# Designing a minibinder against a mycobacterial DUF4232 protein

The target is a DUF4232 domain-containing protein from Mycobacteriaceae, possibly a single domain of it. The site is a surface of beta strands and bordering loops, where hydrophobic side chains lie among polar and charged ones.

Target sequence: MKRLTVLAAVATAFAATVGMPATAQANSAPPCQTGQVVAQYGLEQSASGHREVVLKFVLAPSDQPCTLTGYPGVDTGDGGPLLHAERTLSGFQGGLRTDELPTVTVAADQPQYAVVEGVAVDRNDYNRLCPTYTQLLVTAPDTTETFTVPVGIDTCELQVHPMGSEW

Starting binder, a helical protein of 75 residues: QDKFYEEYEKEYEKLKKKPKKKQEKLREKYSGSDNFEEFKKELKKIVKEFFRADNKLLQKYISKNPDFLYFINSR

The predicted pose of the binder on its target:
């Protein structure tokens, strides 16, 4: 009696249909796209002539976690002449000490932050008061939606630190 | 809708009291000091506690009404 061949065919058909390894997506989130994050007021501080605004980036409700890399776009709103925040790795609060800009993950329980700095002194006229702005116009890295963030800041200059900056 | 936002604002103002007192005491402690790095380390601890509590409060209100997140920014 032949005992051999029939059993081997059953074992092979079953393992081949598990299609996609989920491992490629397991531990990294895709970059945040327009509509996935909302920029908000986080905190403001001042000391002498220095001004600091911490911006908070919150995941849109029911969205999947996503990553932010580099600098948000920050402009002044109402209150004076338009200032475009200059990108910086340094400032009076200190900056990032890294060769690469950080990548941070935004999740429902994990907002992310960026620091905006100002100086309430006109370097060309120390007796002049700087304008008081009542808004910052904020765009998350690599997105196109601009948020109006209500915050008071009296400043003649504007700088922005990258995502995950120290404050 | 107006009552919902007023409740949030009330809780938010309460949330700010303790961190604000801590910051004031910290500035007094380091008044006239040149130890700026230690001041910054202690300030970061206070700010981290505030942001944790702030996000917890925000998520509470977003869970009740997802549109809340967009409304507080437009004010």
């Amino acid at each position: 009696m032949k005992r051999l061949t029939v059993l081997a065919a059953v074992a092979t058909a079953f393992a081949a249909t598990v299609g996609m390894p989920a491992t490629a997506q397991a531990n990294s989130a895709p970059p945040c796209q327009t509509g996935q994050v909302v920029a908000q007021y986080g905190l403001e501080q001042s000391a002498s002539g220095h001004r600091e605004v911490v911006l908070k980036f919150v995941l849109a409700p029911s969205d999947q976690p996503c990553t932010l890399t580099g600098y948000p776009g920050v402009d002044t709103g109402d209150g004076g002449p338009l200032l475009h925040a200059e990108r910086t790795l340094s400032g009076f609060q200190g900056g990032l000490r890294t060769d690469e800009l950080p990548t941070v993950t935004v999740a429902a329980d994990q907002p992310q932050y960026a620091v905006v700095e100002g100086v309430a002194v006109d370097r060309n006229d120390y007796n002049r008061l700087c304008p008081t702005y009542t808004q910052l116009l904020v765009t998350a890295p690599d997105t196109t939606e601009t948020f109006t963030v209500p915050v008071g800041i009296d400043t003649c200059e504007l700088q922005v630190h990258p995502m995950g900056s120290e404050w | 809708q107006d009552k919902f936002y007023e409740e949030y604002e009330k809780e938010y103002e309460k949330l700010k009291k303790k961190p604000k007192k801590k910051q004031e005491k910290l500035r007094e402690k380091y008044s006239g000091s040149d130890n700026f790095e230690e001041f910054k380390k202690e300030l970061k601890k206070i700010v981290k506690e505030f942001f944790r509590a702030d996000n917890k409060l925000l998520q509470k209100y977003i869970s009740k009404n997802p549109d809340f997140l967009y409304f507080i920014n437009s004010r």

All structures and outcomes described here are computed by a model, and none has been measured. Each trial alters the current lead, which at first is the starting binder.

## 1. What does R27K/D54Q do?

Prediction: Computed binding goes down. Binder D54, on helix 2, forms a salt bridge with target K56, while binder R27, on helix 1, only grazes target Q45 and S46. Neutral glutamine cannot keep the charge pair, a plausible cost, but neither change is tested alone here.

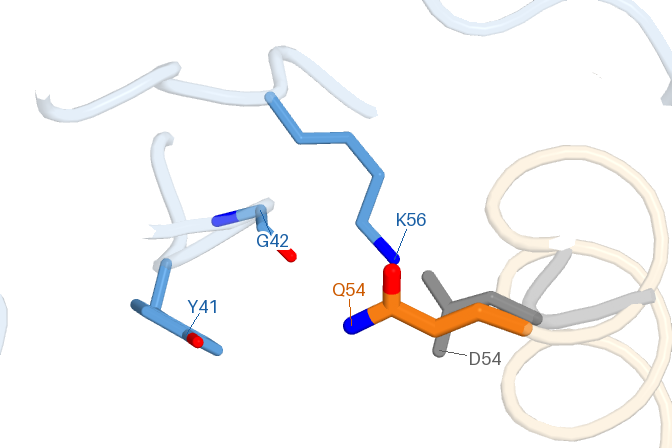
D54Q laid onto the lead's pose near target Y41, G42 and K56, with the old side chain gray, the new one orange and target residues blue. In every panel, a dashed line is a polar contact in that particular model; some don't hold up in repeat predictions, and the text doesn't count them.

## 2. How does I72A fare?

Prediction: The variant is less likely to bind, by the model. Binder I72, on helix 3, only brushes target Q40, so its contacts explain little. Isoleucine may help support the binder's own fold.

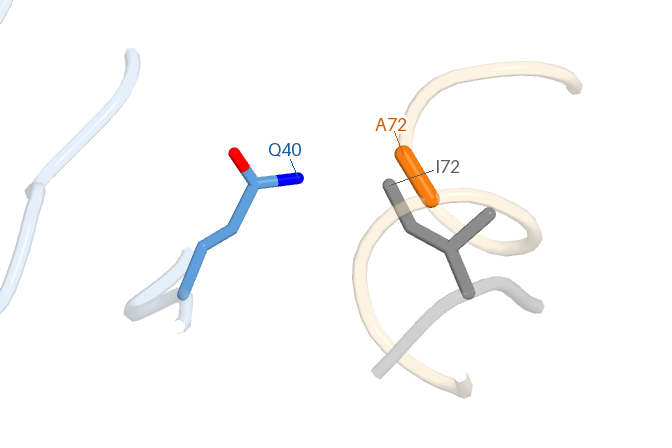
I72A beside target Q40.

## 3. What follows from I62H/L69K?

Prediction: The pair lowers computed binding. Binder I62 rests on target P61, and binder L69, on helix 3, lies against target V38, Q40 and V58. Polar histidine and charged lysine probably suit this largely hydrophobic patch poorly.

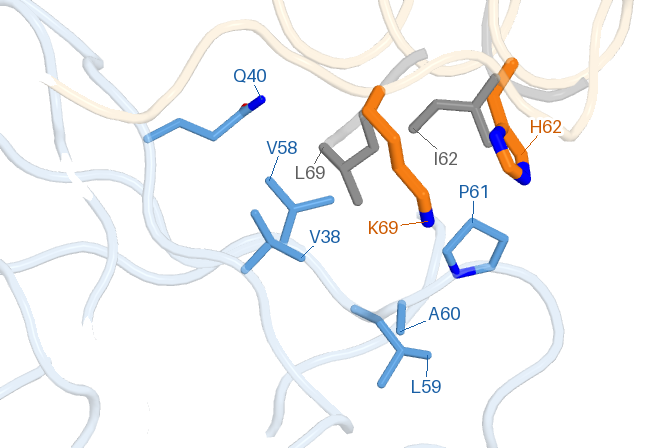
I62H/L69K overlaid on the lead's pose, near target V38, Q40, V58 and P61.

## 4. What happens with R27L/F51L/P66M?

Prediction: By the model, binding becomes less likely. Binder F51, on helix 2, nestles among target G42, L43, V54, Y113 and W167, and binder P66, on helix 3, meets target P61. Leucine may underfill the ring's space, though the other changes could also matter.

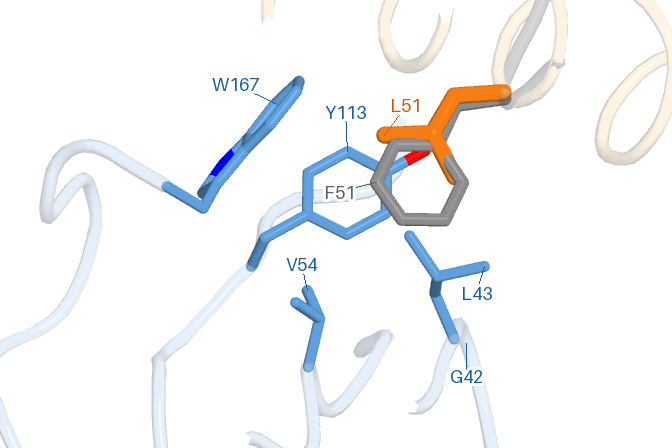
F51L overlaid on the lead's pose, among target G42, L43, V54, Y113 and W167.

## 5. What about R27F alone?

Prediction: Computed binding falls. The faint contact between binder R27 and target Q45 and S46 does not account for this, and the model cannot place the variant reliably.

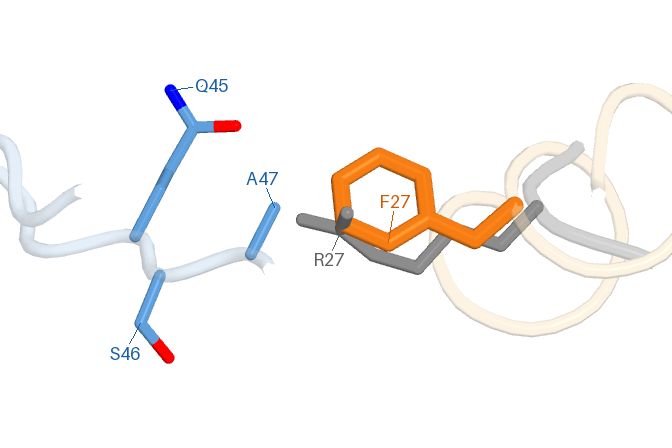
R27F overlaid on the lead's pose, near target Q45, S46 and A47.

## 6. How does K44R/Q59A/N73A compare?

Prediction: The model rates it less likely to bind. Binder K44, on helix 2, forms a salt bridge with target E166 and leans on target W167. Binder Q59 and N73 hydrogen-bond to the target backbone at A108 and A39, respectively. Arginine keeps the charge, but alanine side chains cannot make those bonds.

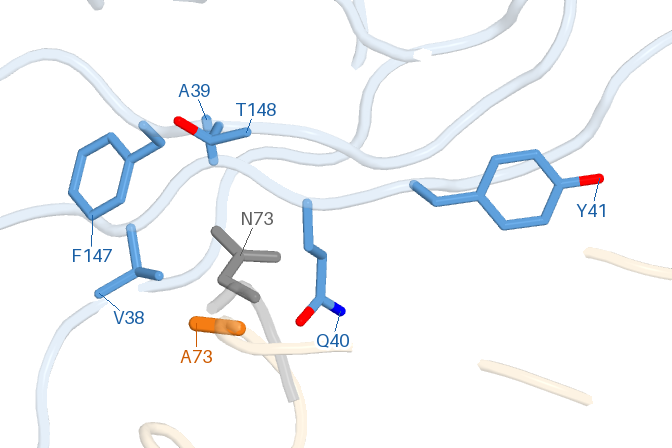
N73A near target A39, Q40, F147 and T148.

## 7. What does Q59A/N73A do by itself?

Prediction: Computed binding again goes down, so the loss does not require K44R. Removing the binder's two amides, one on helix 2 and one in the terminal loop, probably loosens its hold on the target backbone.

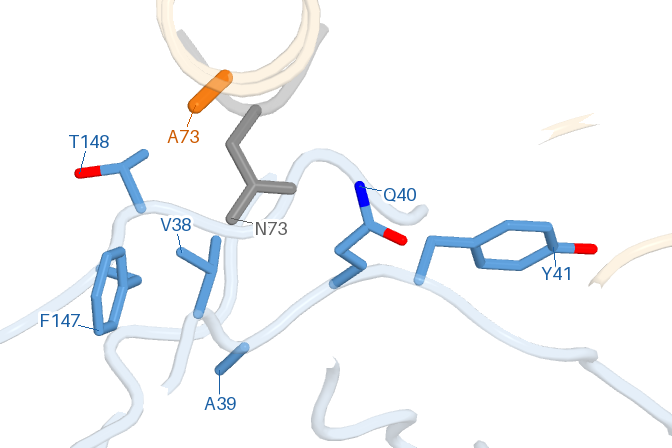
N73A overlaid on the lead's pose, near target A39, Q40, F147 and T148.

## 8. What comes of F51W/L58I/P66M?

Prediction: This variant is less likely to bind, by the model, and the starting binder remains the current lead. Tryptophan may crowd the space that binder F51 fills, and isoleucine may fit target V58 less well than binder L58 does. Methionine also replaces the rigid proline against target P61, so the cause is unresolved.

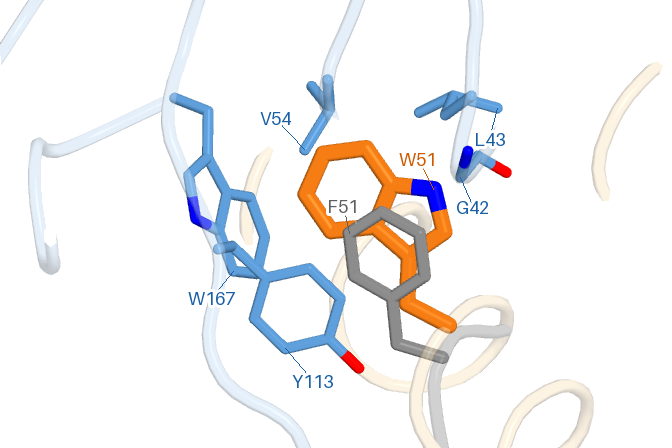
F51W overlaid on the lead's pose, among target G42, L43, V54, Y113 and W167.

## 9. What is the effect of K44M?

Prediction: Computed binding goes up sharply, and this becomes the current lead. The salt bridge with target E166 disappears, and methionine only skims target E166 and W167. Elsewhere, binder L69 gains a backbone hydrogen bond to target Q40, while binder F51 loses its contact with target G42.

These contacts do not readily explain so large a gain. Perhaps a flexible, uncharged side chain is easier to accommodate beside the target's tryptophan.

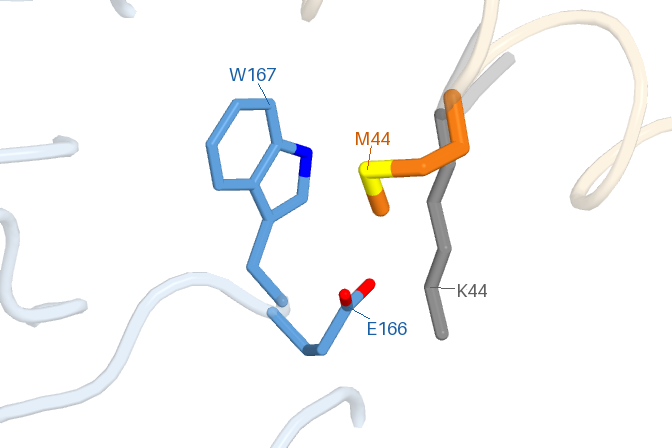
K44M beside target E166 and W167.

## 10. How does R27F/L43N/M44R fare?

Prediction: It is far less likely to bind, by the model. In the current lead, binder R27 has no lasting target contact and binder L43 just reaches target Q45. Arginine puts a positive charge back at binder position 44, and R27F was unfavorable alone, so both are suspects. The effect of L43N cannot be separated.

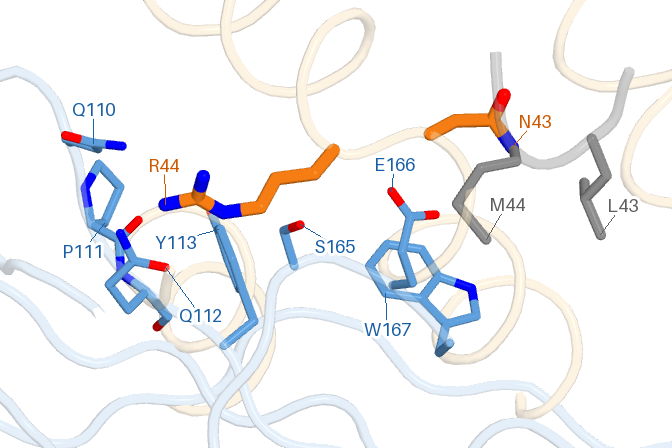
L43N/M44R overlaid on the lead's pose, with target Y113, E166 and W167.

## 11. What happens with M44I/I62L/R75E?

Prediction: Computed binding drops steeply. Isoleucine is stiffer than methionine near target W167, leucine reshapes the side chain resting on target P61, and glutamate reverses the charge of the binder's last residue, near target P150. With no dependable pose for the variant, none can be singled out.

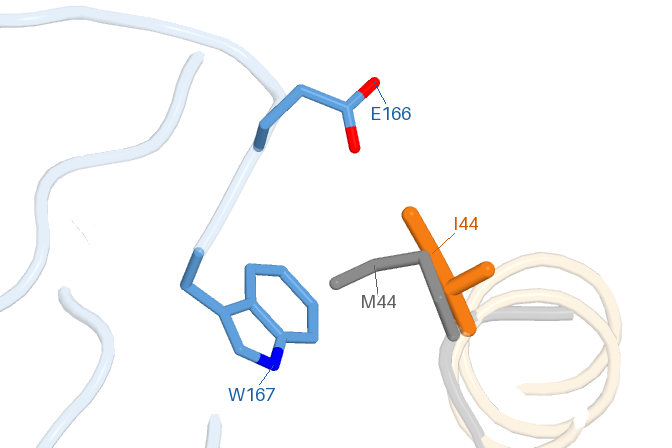
M44I overlaid on the lead's pose, beside target E166 and W167.

## 12. What does N73A do alone?

Prediction: Binding becomes much less likely, by the model. In the current lead, binder N73 touches target A39, Q40, T148 and P150 only lightly, which understates its importance. Its amide bonded to the target backbone in the starting design and may still help seat this loop.

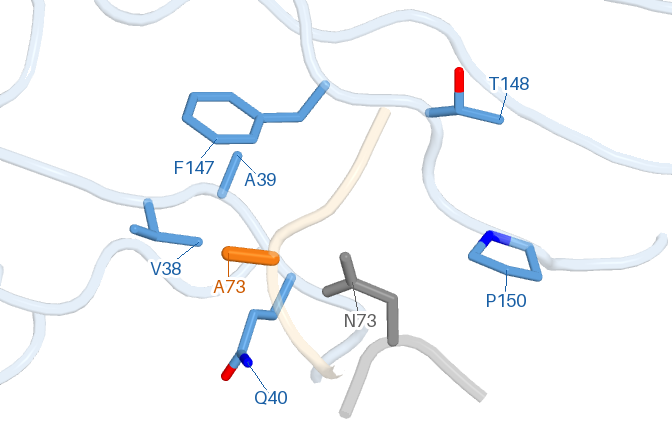
N73A overlaid on the lead's pose, near target A39, Q40, T148 and P150.

## 13. What follows from Y12M/M44G/L58E?

Prediction: There is a large fall in computed binding. Binder Y12, on helix 1, scarcely meets target Y41. Glycine removes the favorable methionine and tends to destabilize helices, while glutamate brings a charge to where binder L58 lies on hydrophobic target V58. Any of the three could contribute.

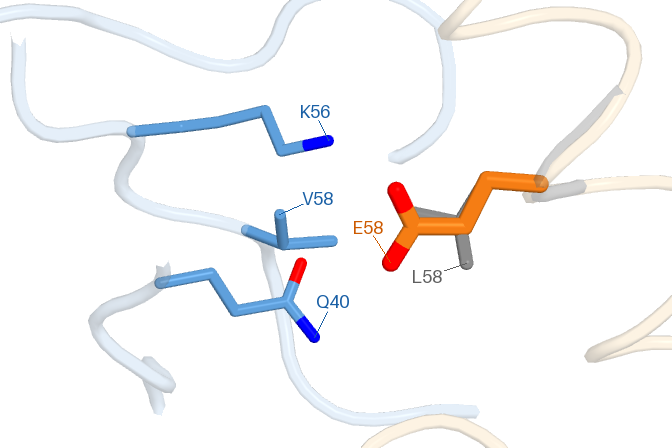
L58E overlaid on the lead's pose, near target Q40, K56 and V58.

## 14. How does V47K compare?

Prediction: The model finds it far less likely to bind. Binder V47, on helix 2, sits against target L43 and W167. Lysine there would probably bury a charge between hydrophobic side chains, at the cost of shedding its surrounding water.

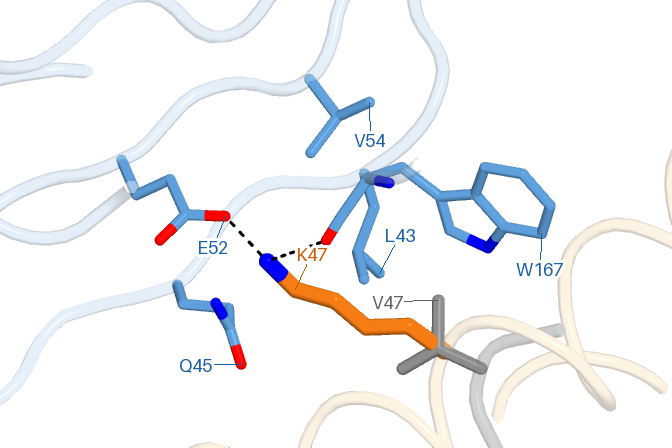
V47K among target L43, Q45, E52, V54 and W167.

## 15. What comes of L43N/F50H/L58Q?

Prediction: Computed binding goes up, making this the current lead. All three changes lie on helix 2. Binder N43 hydrogen-bonds to target Q45 and E52, where leucine only grazed Q45. Binder H50 rests on target L43, whereas phenylalanine merely brushed target G42. Binder Q58 trades packing against target V58 for a hydrogen bond to target Q40.

The pose also shifts. Binder K20 gains a salt bridge with target E44, and binder Q23 meets target L43 and bonds to the backbone of target E44. Binder F51 and P66 lose their packing with target L43 and P61, respectively, and binder L69 loses its bond to target Q40. Better polar pairing may explain the gain, but the credit belongs to the set.

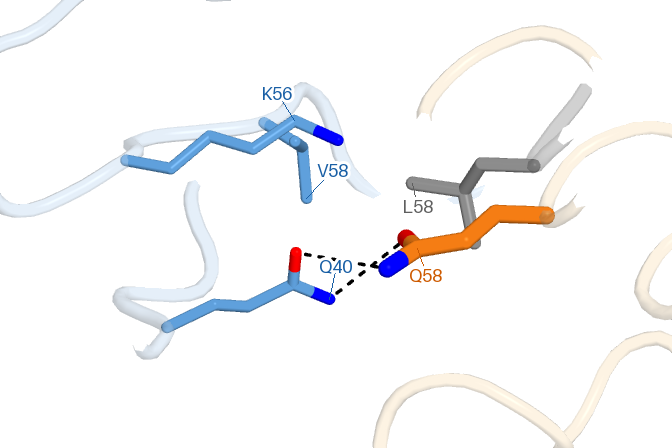
L58Q near target Q40, K56 and V58.

## 16. What is the effect of K16V/K40M?

Prediction: The variant is more likely to bind, by the model, and both changes are kept. On helix 1, binder K16 lay against target Y41 and L43, while valine only skims the latter. On helix 2, K40M gives up a salt bridge with target E117, keeps contact with target W167 and adds target H50 and E52.

Binder F36, I72 and N73 also gain packing against target Q93, Q40 and P150, respectively. The added packing may outweigh the lost charge pair, though neither change is isolated.

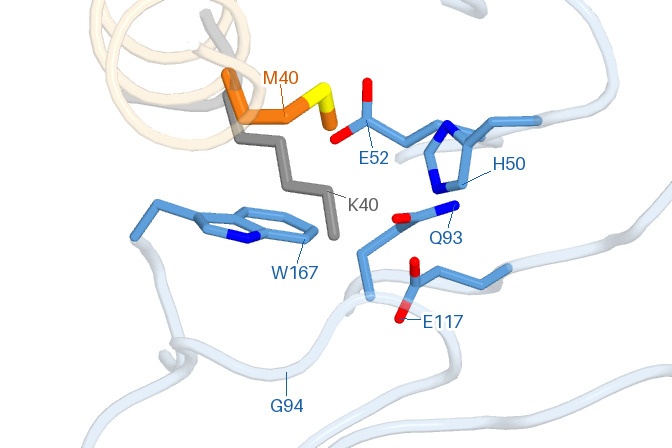
K40M among target H50, E52, Q93, E117 and W167.

## What does this target want from a binder?

The best design overall carries K16V/K40M/L43N/K44M/F50H/L58Q. By the model, it is far more likely to bind than the starting binder, and its interface is confidently predicted.

Final sequence: QDKFYEEYEKEYEKLVKKPKKKQEKLREKYSGSDNFEEFMKENMKIVKEHFRADNKLQQKYISKNPDFLYFINSR

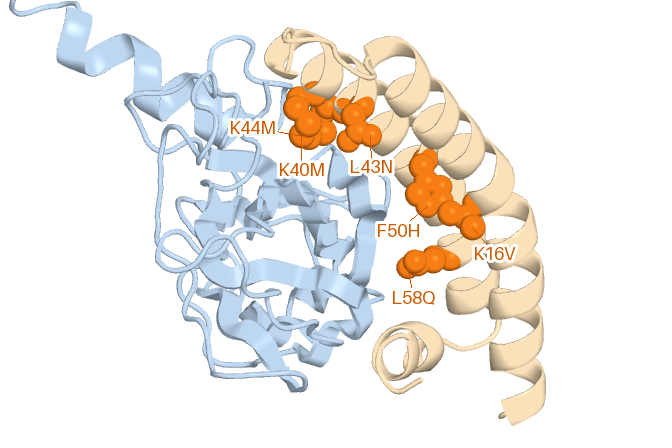
The whole final complex, with the target pale blue, the binder pale orange and side chains that differ from the start as orange spheres.

The predictions favor a hydrophobic center on helix 2, with binder V47 against target L43 and V54, and binder F51 against target V54, Y113 and their neighbors. A second nonpolar patch, binder I62, P66, L69 and Y70, gathers around target P61. Methionine is preferred over lysine at binder position 44, which ends up against target Y113. Binder M40 fits beside target W167, although its support comes from a paired change.

Around these patches, the predictions favor polar side chains with partners. Binder N43 pairs with target Q45 and E52, binder R27 with target Q45, and binder Q58 with target Q40. The amides of binder N55, Q59 and N73 reach the target backbone, while binder K20 and D54 form salt bridges with target E44 and K56, respectively.

The clearest things to avoid in the binder, each predicted to be unfavorable alone, are lysine at 47, alanine at 72 or 73, and phenylalanine at 27. Resizing F51, neutralizing D54 and charging L69 also look risky, though those changes appear only in combinations.